Mutating an antibody Fv against a DUF559 domain-containing protein

The target is a DUF559 domain-containing protein from a marine sediment metagenome.

Target sequence: MSKLSDEVYDKFREWYPHFTIRKEHYVNYKGSRLFFDFFIKELNLLIECQGQQHYEFNKHFHGDKLVFLDSKARDNLKIEYAEENRMALMLIRYNDKIEYRLMQSNIMKAILKVKLS

Starting Fv, with VH and VL each numbered sequentially: VH: DVQLQESGPSLVKPSQTLSLTCSVTGDSIIDEAWSWIRKFPGNRLEYMGYVFDDGNNFYNPSLKSRISITRDTSKNQYYLDLNSVTTEDTATYYCANPIQEYWGQGTLVTVSA VL: DIVLTQSPATLSVTPGNSVSLSCRASQSVSFQLHWYQQKSHESPRLLIKFISEKVSGIPSRFSGSGSGTDFTLSINSVETEDFGMYFCQQFNGLLPTFGGGTKLEIK

A model of the two together, with the target as the first chain:
Amino acid sequence: MSKLSDEVYDKFREWYPHFTIRKEHYVNYKGSRLFFDFFIKELNLLIECQGQQHYEFNKHFHGDKLVFLDSKARDNLKIEYAEENRMALMLIRYNDKIEYRLMQSNIMKAILKVKLS
Amino acid sequence: DVQLQESGPSLVKPSQTLSLTCSVTGDSIIDEAWSWIRKFPGNRLEYMGYVFDDGNNFYNPSLKSRISITRDTSKNQYYLDLNSVTTEDTATYYCANPIQEYWGQGTLVTVSA
Amino acid sequence: DIVLTQSPATLSVTPGNSVSLSCRASQSVSFQLHWYQQKSHESPRLLIKFISEKVSGIPSRFSGSGSGTDFTLSINSVETEDFGMYFCQQFNGLLPTFGGGTKLEIK
């Protein structure tokens, strides 16, 4: 679990004490093992915390550009899985503030996007 | 603190377009869902529609494309346009972000000849 | 559309007594069932979200319960400031809908 993931978990437990929050939610999809940082059963919501390495190539984290591009391909599989199973997917970025108002808005936007699709 | 305030005409004639403005002040609200809700005489509430900052929207089918909800981010405002109104559109109109528990104070719009 | 039926339409109560307000949905609304209070000449005020999660600043005498299609708002020891309209609202369908409301009035 990253520092971001730990902060998100602690805040969400505080704000939503009645929700079931599963850490490191595993799925097998199209031959790939996919892990989401959290799954909230009551909302049918997958949560993915993404560090800076998801958005920029960085030699220290990726080694070379092909590893970075493969990481992006796996991110696309997670999006595809969520869409195929009609689950909400919320992305929390490394530079996001973990504040109640922002997170509540993002949760509801993720849920509504599923309904509108 | 965030505040929402509706503005626009209080009287509109049938067949005209009802146009309302919601002004948002206080802390920044960015990347929010924006909505209009109305309350008819007799206390019936109706969700009119919502729009996201990414351009996706949903409008109540009962309004049959008469409705448009738009935003001007430079003015921190969003708008309701309801075309071809009838007396049945007489209601108190609220702008709201119900996800964040913000509601305007409401504005009564009467549609009358 | 998901229809929410609230009962009773009017509930007369003496302050200090407890009441329960019913909301039934025409189909499952999952956890997307919320309760609002609206006093005369005021905007709706969210009381309870996700069936049972009290909004910050809402008095402890308010609580929500239920599942599936049957939901209850409970007010333990009603106070004079509690009189007004109460609406349930669902956000599980594409079109959010409200119940017809329960008027809570002094007996």
């Amino acid at each position: 679990m990253s520092k971001l993931s730990d902060e998100v978990y602690d805040k969400f437990r505080e704000w939503y004490p009645h929700f079931t929050i599963r850490k490191e939610h595993y799925v097998n999809y199209k031959g790939s093992r996919l892990f989401f940082d959290f799954f909230i059963k009551e909302l049918n919501l997958l949560i993915e915390c993404q560090g800076q390495q998801h958005y920029e190539f960085n030699k220290h984290f990726h080694g070379d550009k092909l590893v970075f591009l493969d990481s992006k391909a796996r991110d696309n599989l997670k999006i595809e899985y969520a869409e195929e199973n009609r689950m909400a997917l919320m992305l929390i970025r490394y530079n996001d503030k973990i504040e109640y108002r922002l997170m509540q808005s993002n949760i509801m936007k993720a849920i509504l996007k599923v309904k509108l699709s | 603190d965030v505040q929402l305030q509706e503005s626009g005409p209080s009287l509109v004639k049938p067949s005209q377009t009802l146009s309302l403005t919601c002004s948002v002040t206080g802390d920044s609200i960015i990347d929010e869902a924006w909505s209009w809700i109305r309350k008819f005489p007799g206390n019936r509430l109706e969700y009119m529609g919502y729009v996201f900052d990414d351009g996706n929207n949903f409008y109540n089918p009962s309004l049959k494309s008469r409705i448009s909800i738009t935003r001007d981010t430079s003015k921190n405002q969003y708008y309701l346009d309801l075309n071809s109104v009838t007396t049945e559109d007489t209601a108190t109109y609220y702008c709201a972000n119900p996800i964040q528990e913000y509601w305007g104070q409401g504005t009564l719009v009467t549609v009358s000849a | 559309d998901i229809v929410l039926t609230q009962s009773p339409a009017t509930l007369s109560v003496t302050p200090g007594n407890s009441v329960s307000l019913s909301c039934r949905a025409s189909q499952s609304v999952s956890f997307q069932l919320h309760w609002y209070q609206q006093k005369s000449h005021e905007s709706p005020r969210l009381l309870i979200k996700f069936i049972s999660e009290k909004v910050s600043g809402i008095p402890s005498r308010f609580s929500g319960s239920g599942s599936g299609t049957d939901f209850t708002l409970s007010i333990n020891s009603v106070e004079t400031e509690d009189f007004g309209m109460y609406f349930c609202q669902q956000f599980n369908g594409l079109l959010p809908t409200f119940g017809g409301g329960t008027k809570l009035e002094i007996k």

All structures and binding effects here are computed predictions, not experimental measurements.

Design 1. VH F52G is inferior to the starting Fv by the score. In the parent, this CDR-H2 ring lies against target K109, L112 and L116, and without it the complex cannot be modelled reliably. Glycine has no side chain to cover those leucines, so lost hydrophobic packing is the likely cause.

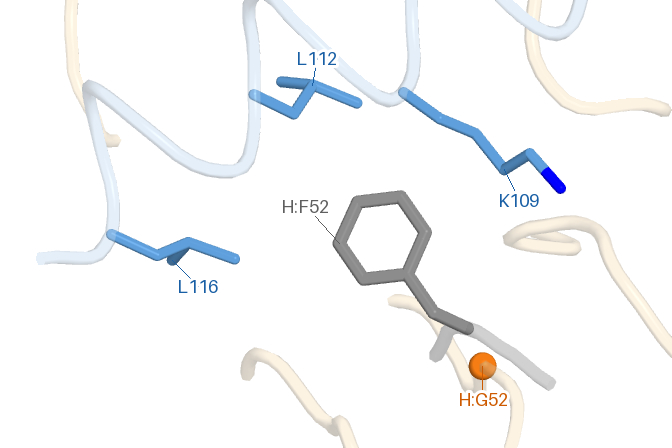
VH F52G overlaid on the parent's pose near target K109, L112 and L116, with the old side chain gray, the new residue orange and the target blue. The close-ups each come from a single predicted structure, whose polar contacts are dashed; the text goes by what most predictions agree on, which may be fewer bonds.

Design 2. With VH D54F + VL S30G, predicted affinity is lower. VH D54 in CDR-H2 forms a salt bridge with target K113, which phenylalanine cannot do, while VL S30 in CDR-L1 only grazes target E42. The lost charge pair is a plausible cause, but the new pose is uncertain and neither mutation is tested alone.

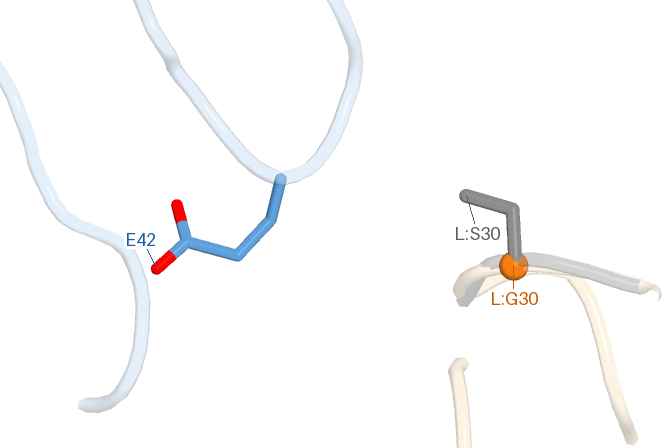
VL S30G overlaid on the parent's pose beside target E42.

Design 3. The predicted effect of VH S28Q + VL F31N + VL G93D is negative, and no dependable pose emerges. VH S28 and VL G93 only brush target R101 and K115, respectively, whereas VL F31 in CDR-L1 packs against target E42. Trading that broad ring for a small amide may matter most.

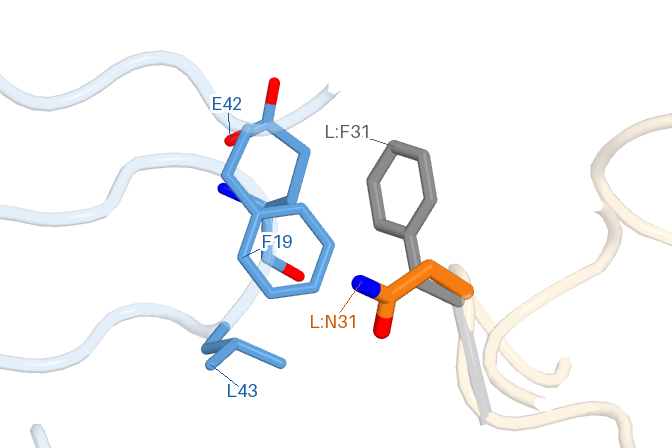
VL F31N overlaid on the parent's pose near target F19, E42 and L43.

Design 4. VL F91D is expected to be a weaker binder. The parent's CDR-L3 phenylalanine rests on target M108 and L112. The variant's placement is unclear, but burying a carboxylate against these nonpolar residues would strip away its water without offering a charged partner.

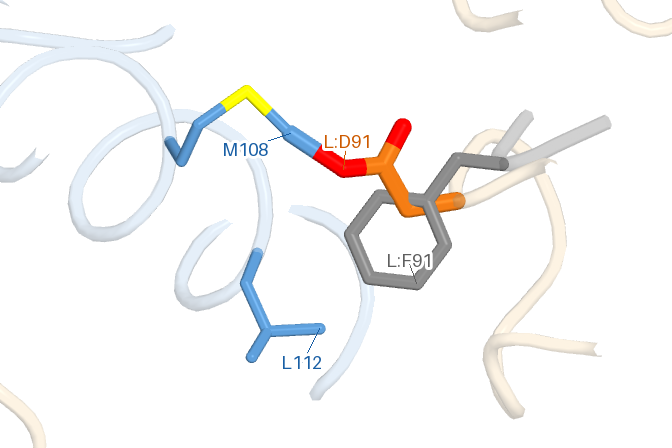
VL F91D with target M108 and L112.

Design 5. By the score, VH Y50R + VH N57D + VL G93D is inferior, and its binding mode is unresolved. VH Y50 in CDR-H2 covers target L112 and L116, a surface probably ill suited to arginine's charge. VH N57 has no consistent contact and VL G93 hardly reaches target K115, though either new aspartate could contribute.

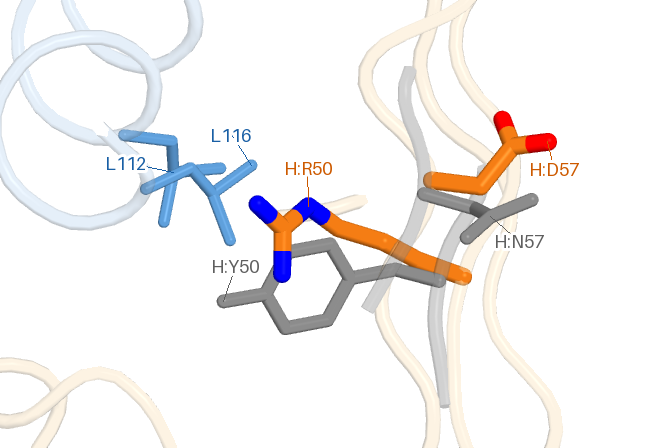
VH Y50R + VH N57D overlaid on the parent's pose near target L112 and L116.

Design 6. Predicted affinity is lower for VH F52D + VL G93K, again without a trustworthy pose. Aspartate could in principle pair with target K109, but it gives up the ring that covers target L112 and L116, as in design 1. The new VL lysine might also be repelled by target K115.

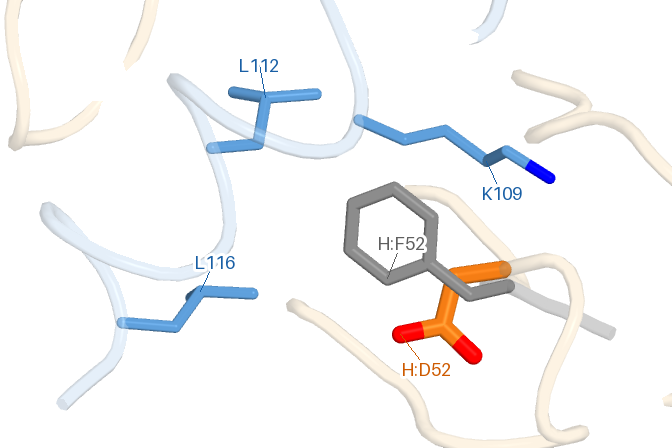
VH F52D overlaid on the parent's pose near target K109, L112 and L116.

Design 7. VH P98G + VH I99S + VL F91L is superior by the score and becomes the parent. In CDR-H3, G98 just reaches target M108, where proline had no stable contact, and S99 keeps isoleucine's packing on target Q104 but not on M108. VL L91 gives up the ring's contacts with target M108 and L112, and VH Y50 loses target L116. These contacts do not explain the gain; perhaps a smaller, more flexible CDR-H3 seats more easily.

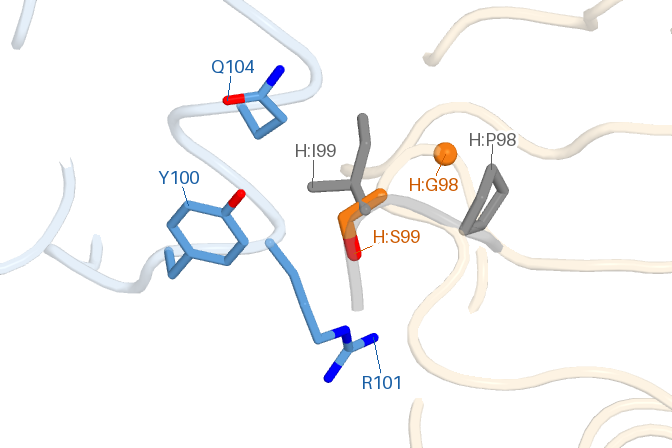
VH I99S + VH P98G near target Y100, R101 and Q104, with the old binder overlaid on the new pose.

Design 8. For VH A33T + VL F31W, the predicted effect is strongly negative and the pose unreliable. VH A33 in CDR-H1 hydrogen-bonds to target S105 through its backbone, and VL F31 lies on target E42. Tryptophan may be too bulky there, or threonine's hydroxyl may be poorly accommodated.

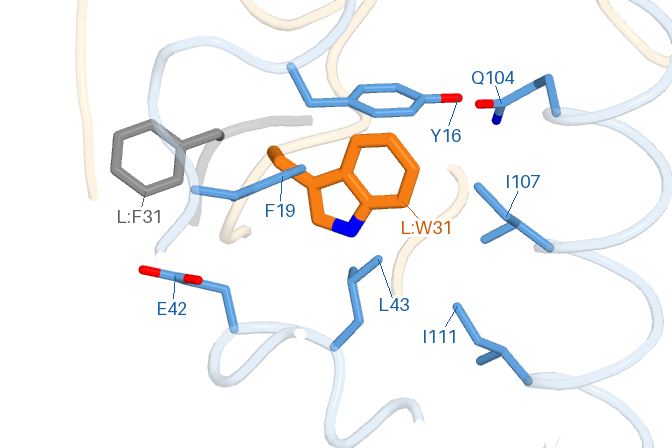
VL F31W with target Y16, F19, E42, L43, Q104, I107 and I111.

Design 9. VH F52N + VL E53L is expected to be a much weaker binder, and the model cannot place it with confidence. VH F52 packs against target K109 and L112 in the parent, while VL E53 in CDR-L2 only skims target P17 and H18. Together with designs 1 and 6, this suggests that VH 52 needs a large hydrophobic side chain.

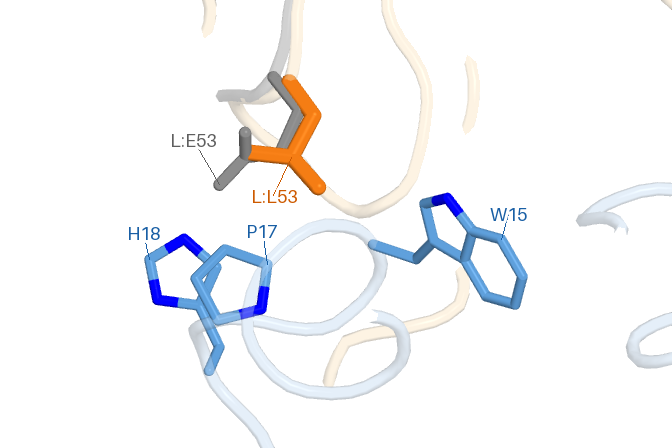
VL E53L overlaid on the parent's pose near target W15, P17 and H18.

Design 10. VH A33V gives higher predicted affinity and is carried forward. Alanine's backbone hydrogen bond to target S105 gives way to valine packing against target K109 and L112. VH Y50 gains a hydrogen bond to the backbone of target L112, while VL N92 loses its backbone bond to target K115. As the only mutation, valine earns the credit, probably because its two methyl groups fill nonpolar space that alanine leaves open.

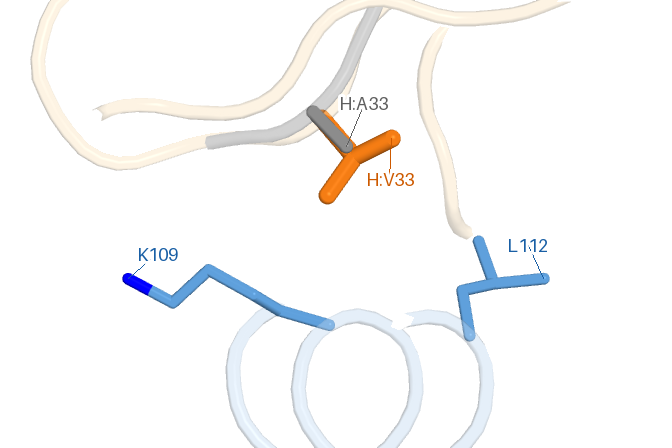
VH A33V near target K109 and L112, with the old binder overlaid on the new pose.

Design 11. VH E32M + VH V33W + VH E101H is far inferior by the score. VH M32 packs on target K109 but gives up glutamate's salt bridge to target R101 and hydrogen bond to S105. VH W33 adds target M108 and a bond to the S105 backbone, and VH H101 in CDR-H3 packs on target R101 and Q104. However, the pose shifts, and VH D27, D31 and Y50 lose polar links to target R101, K109 and L112, respectively. The added bulk may displace the Fv.

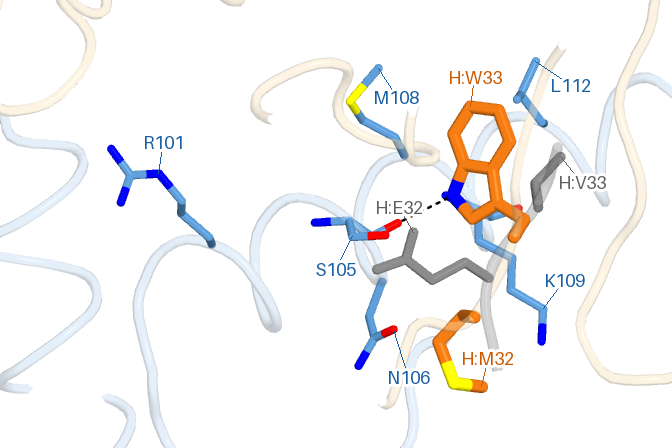
VH V33W + VH E32M with target R101, S105, N106, M108, K109 and L112.

Design 12. Predicted affinity is much lower with VH D53I + VL K49R, and no convincing complex results. Isoleucine cannot keep the salt bridge from VH D53 in CDR-H2 to target K109. The framework residue VL K49 hydrogen-bonds to target Y100 and Q104, and arginine's wider head may not fit that arrangement. Either change could be responsible.

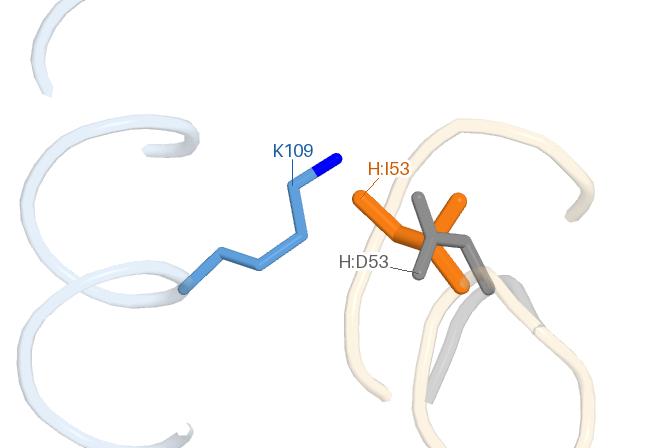
VH D53I overlaid on the parent's pose beside target K109.

Design 13. VH Y50L + VL F50L has a large negative predicted effect. VH L50 loses tyrosine's hydrogen bond to target L112 and scarcely touches that residue. In CDR-L2, VL L50 keeps target F19 and gains Y16, but leaves L43 and I111. The pose moves, making some new contacts but breaking the bonds from VH D31 and E32 to target K109 and S105. Leucine seems to lack the reach of a ring at one or both sites.

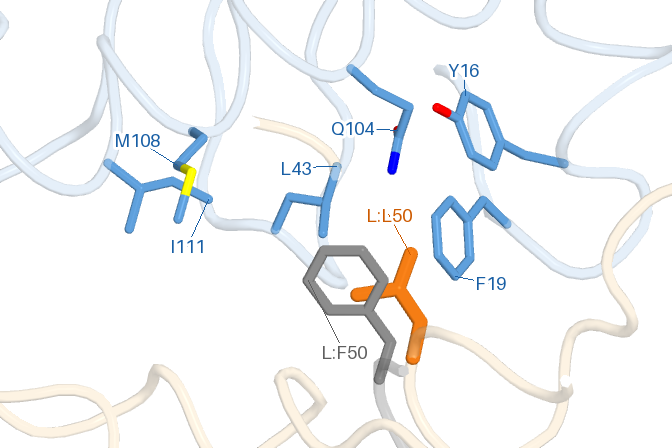
VL F50L with target Y16, F19, L43, Q104, M108 and I111.

Design 14. VH F58W + VL G93W is expected to be a far weaker binder, with no well-defined pose. VH F58 in CDR-H2 lightly touches target L116, and the backbone of VL G93 hydrogen-bonds to target K115. Tryptophan might crowd either site, or distort a CDR-L3 turn that favors glycine.

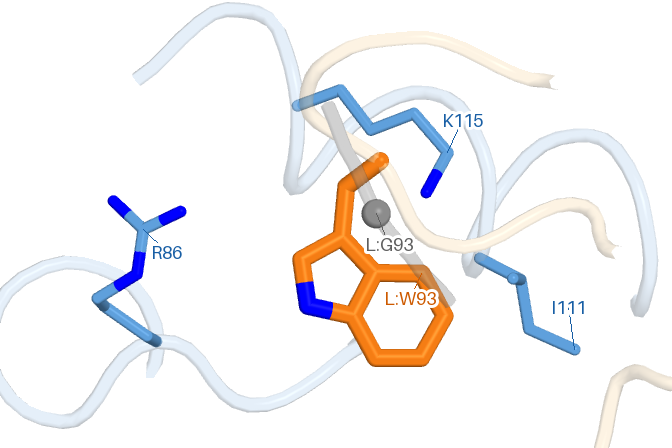
VL G93W overlaid on the parent's pose near target R86, I111 and K115.

Design 15. With VL E53N + VL P96F, predicted affinity is much higher, making this the new parent. VL N53 keeps glutamate's packing on target Y16 and adds a hydrogen bond to the backbone of target H18. In CDR-L3, F96 packs on target M108 and L112, where proline made no lasting contact. VH V2 and E32 gain packing on target R101, although VH E32 and Y50 each lose a hydrogen bond. Both mutations plausibly help: the amide can donate a bond that a carboxylate cannot, and the ring covers the patch VL F91 once occupied.

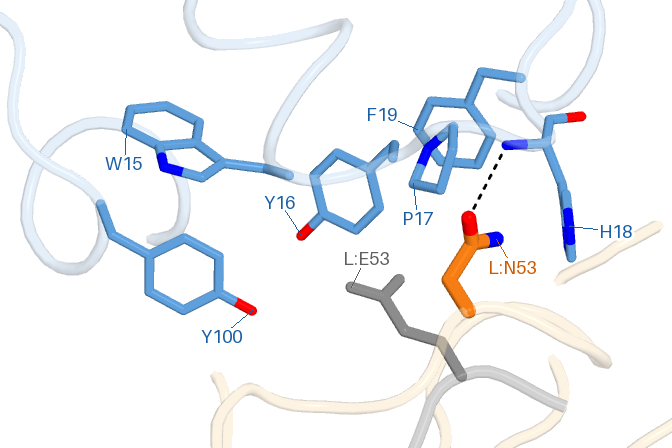
VL E53N with target W15, Y16, P17, H18, F19 and Y100.

Design 16. The predicted effect is negative for VH E32V + VL N53T + VL G93S. VH V32 contacts target S105 and K109 but cannot keep the salt bridge to R101, which VH D31 picks up. VL T53 stays on target Y16, yet both it and VL S52 lose hydrogen bonds to target H18. VL S93, like glycine, only grazes target K115. The lost polar contacts probably outweigh the new ones.

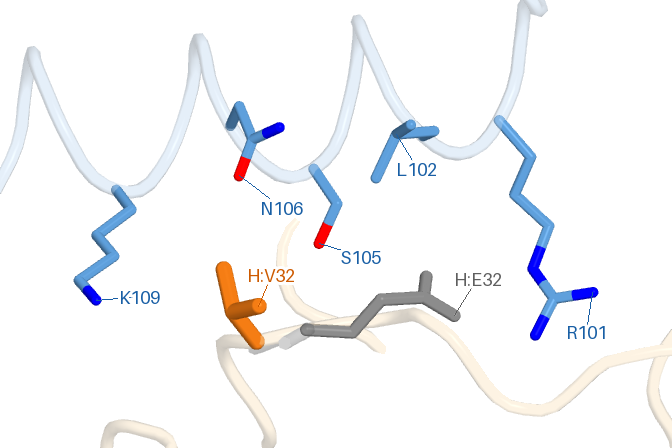
VH E32V with target R101, L102, S105, N106 and K109.

Design 17. VH Y50V + VL L91Y + VL L94F is greatly inferior by the score, and its pose is uncertain. Valine shortens the VH side chain resting on target L112. In CDR-L3, L91 bonds to target K115 through its backbone and L94 packs on target K115 and L116. Two more rings near VL F96 may overfill this loop.

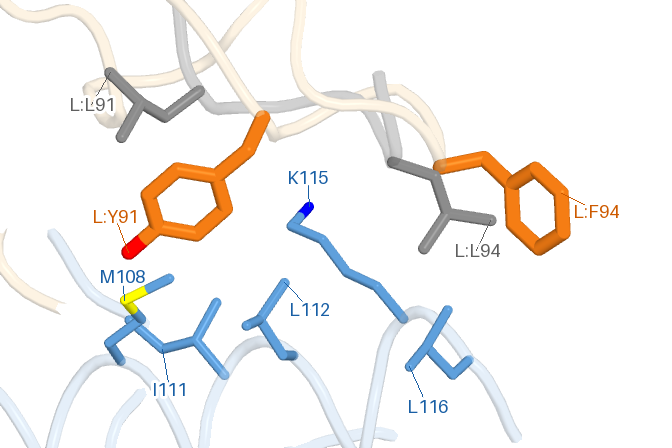
VL L91Y + VL L94F with target M108, I111, L112, K115 and L116.

Design 18. VH E32A + VH Y50T + VH N97G is expected to be a weaker binder. VH A32 loses the salt bridge to target R101 and barely reaches S105, while G97 in CDR-H3 drops a faint R101 contact. VH T50 still packs on target L112, now joined by VH F58, but VL L94 leaves target L116 and VH D31 loses its bond to target K109. The missing glutamate is a reasonable suspect, as in designs 11 and 16, though it is never changed alone.

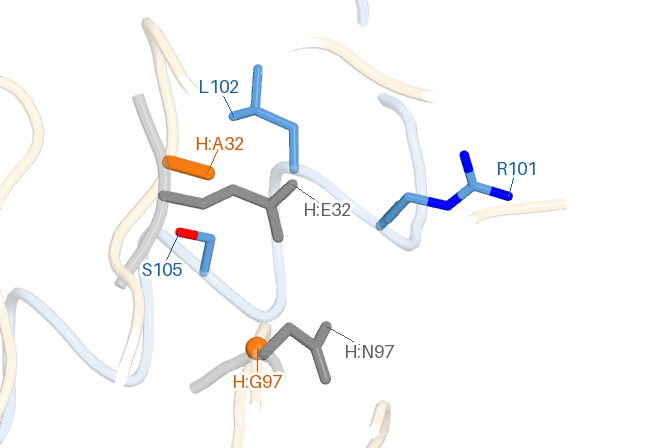
VH E32A + VH N97G with target R101, L102 and S105.

The best overall is design 15, which carries VH A33V + VH P98G + VH I99S + VL E53N + VL F91L + VL P96F. Its predicted affinity is much higher than the starting Fv's, and its interface is modelled with confidence.

Final sequence: VH: DVQLQESGPSLVKPSQTLSLTCSVTGDSIIDEVWSWIRKFPGNRLEYMGYVFDDGNNFYNPSLKSRISITRDTSKNQYYLDLNSVTTEDTATYYCANGSQEYWGQGTLVTVSA VL: DIVLTQSPATLSVTPGNSVSLSCRASQSVSFQLHWYQQKSHESPRLLIKFISNKVSGIPSRFSGSGSGTDFTLSINSVETEDFGMYFCQQLNGLLFTFGGGTKLEIK

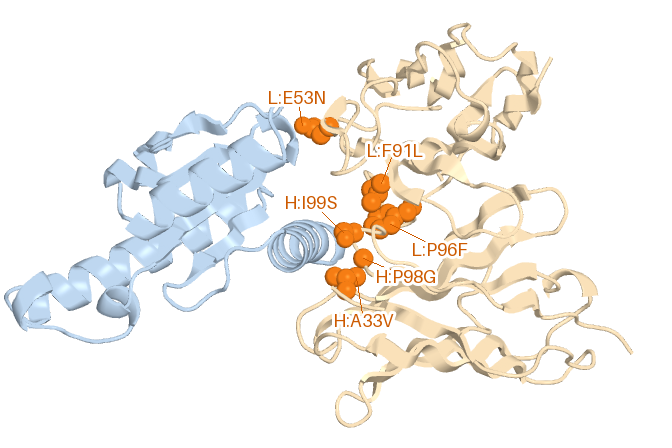
The final complex, with the target pale blue, the binder pale orange and the side chains that differ from the start as orange spheres.

For this target, the predictions favor hydrophobic cover over helical M108, L112 and L116, supplied by rings at VH 50, VH 52 and VL 96, a compact valine at VH 33 and leucine at VL 94. They favor acids beside the basic residues, with VH D27 and E32 facing target R101 and VH D53 facing target K109. On the neighboring surface, VL F50 covers target Y16, F19 and L43, VL F31 rests on target E42, and the small polar VL S52 and N53 hydrogen-bond to target H18. The favored design also has small residues at VH 98 and 99, VL K49 bonding to target Q104, and a CDR-L3 backbone that bonds to target K115.

The predictions argue against putting charge on the hydrophobic patch, shrinking its aromatic partners in CDR-H2, removing the salt-bridging acids or forcing tryptophan into the positions tried. The preferences at VH 33, VH 52 and VL 91 have support from single mutations; the rest are inferred from contacts and combined changes.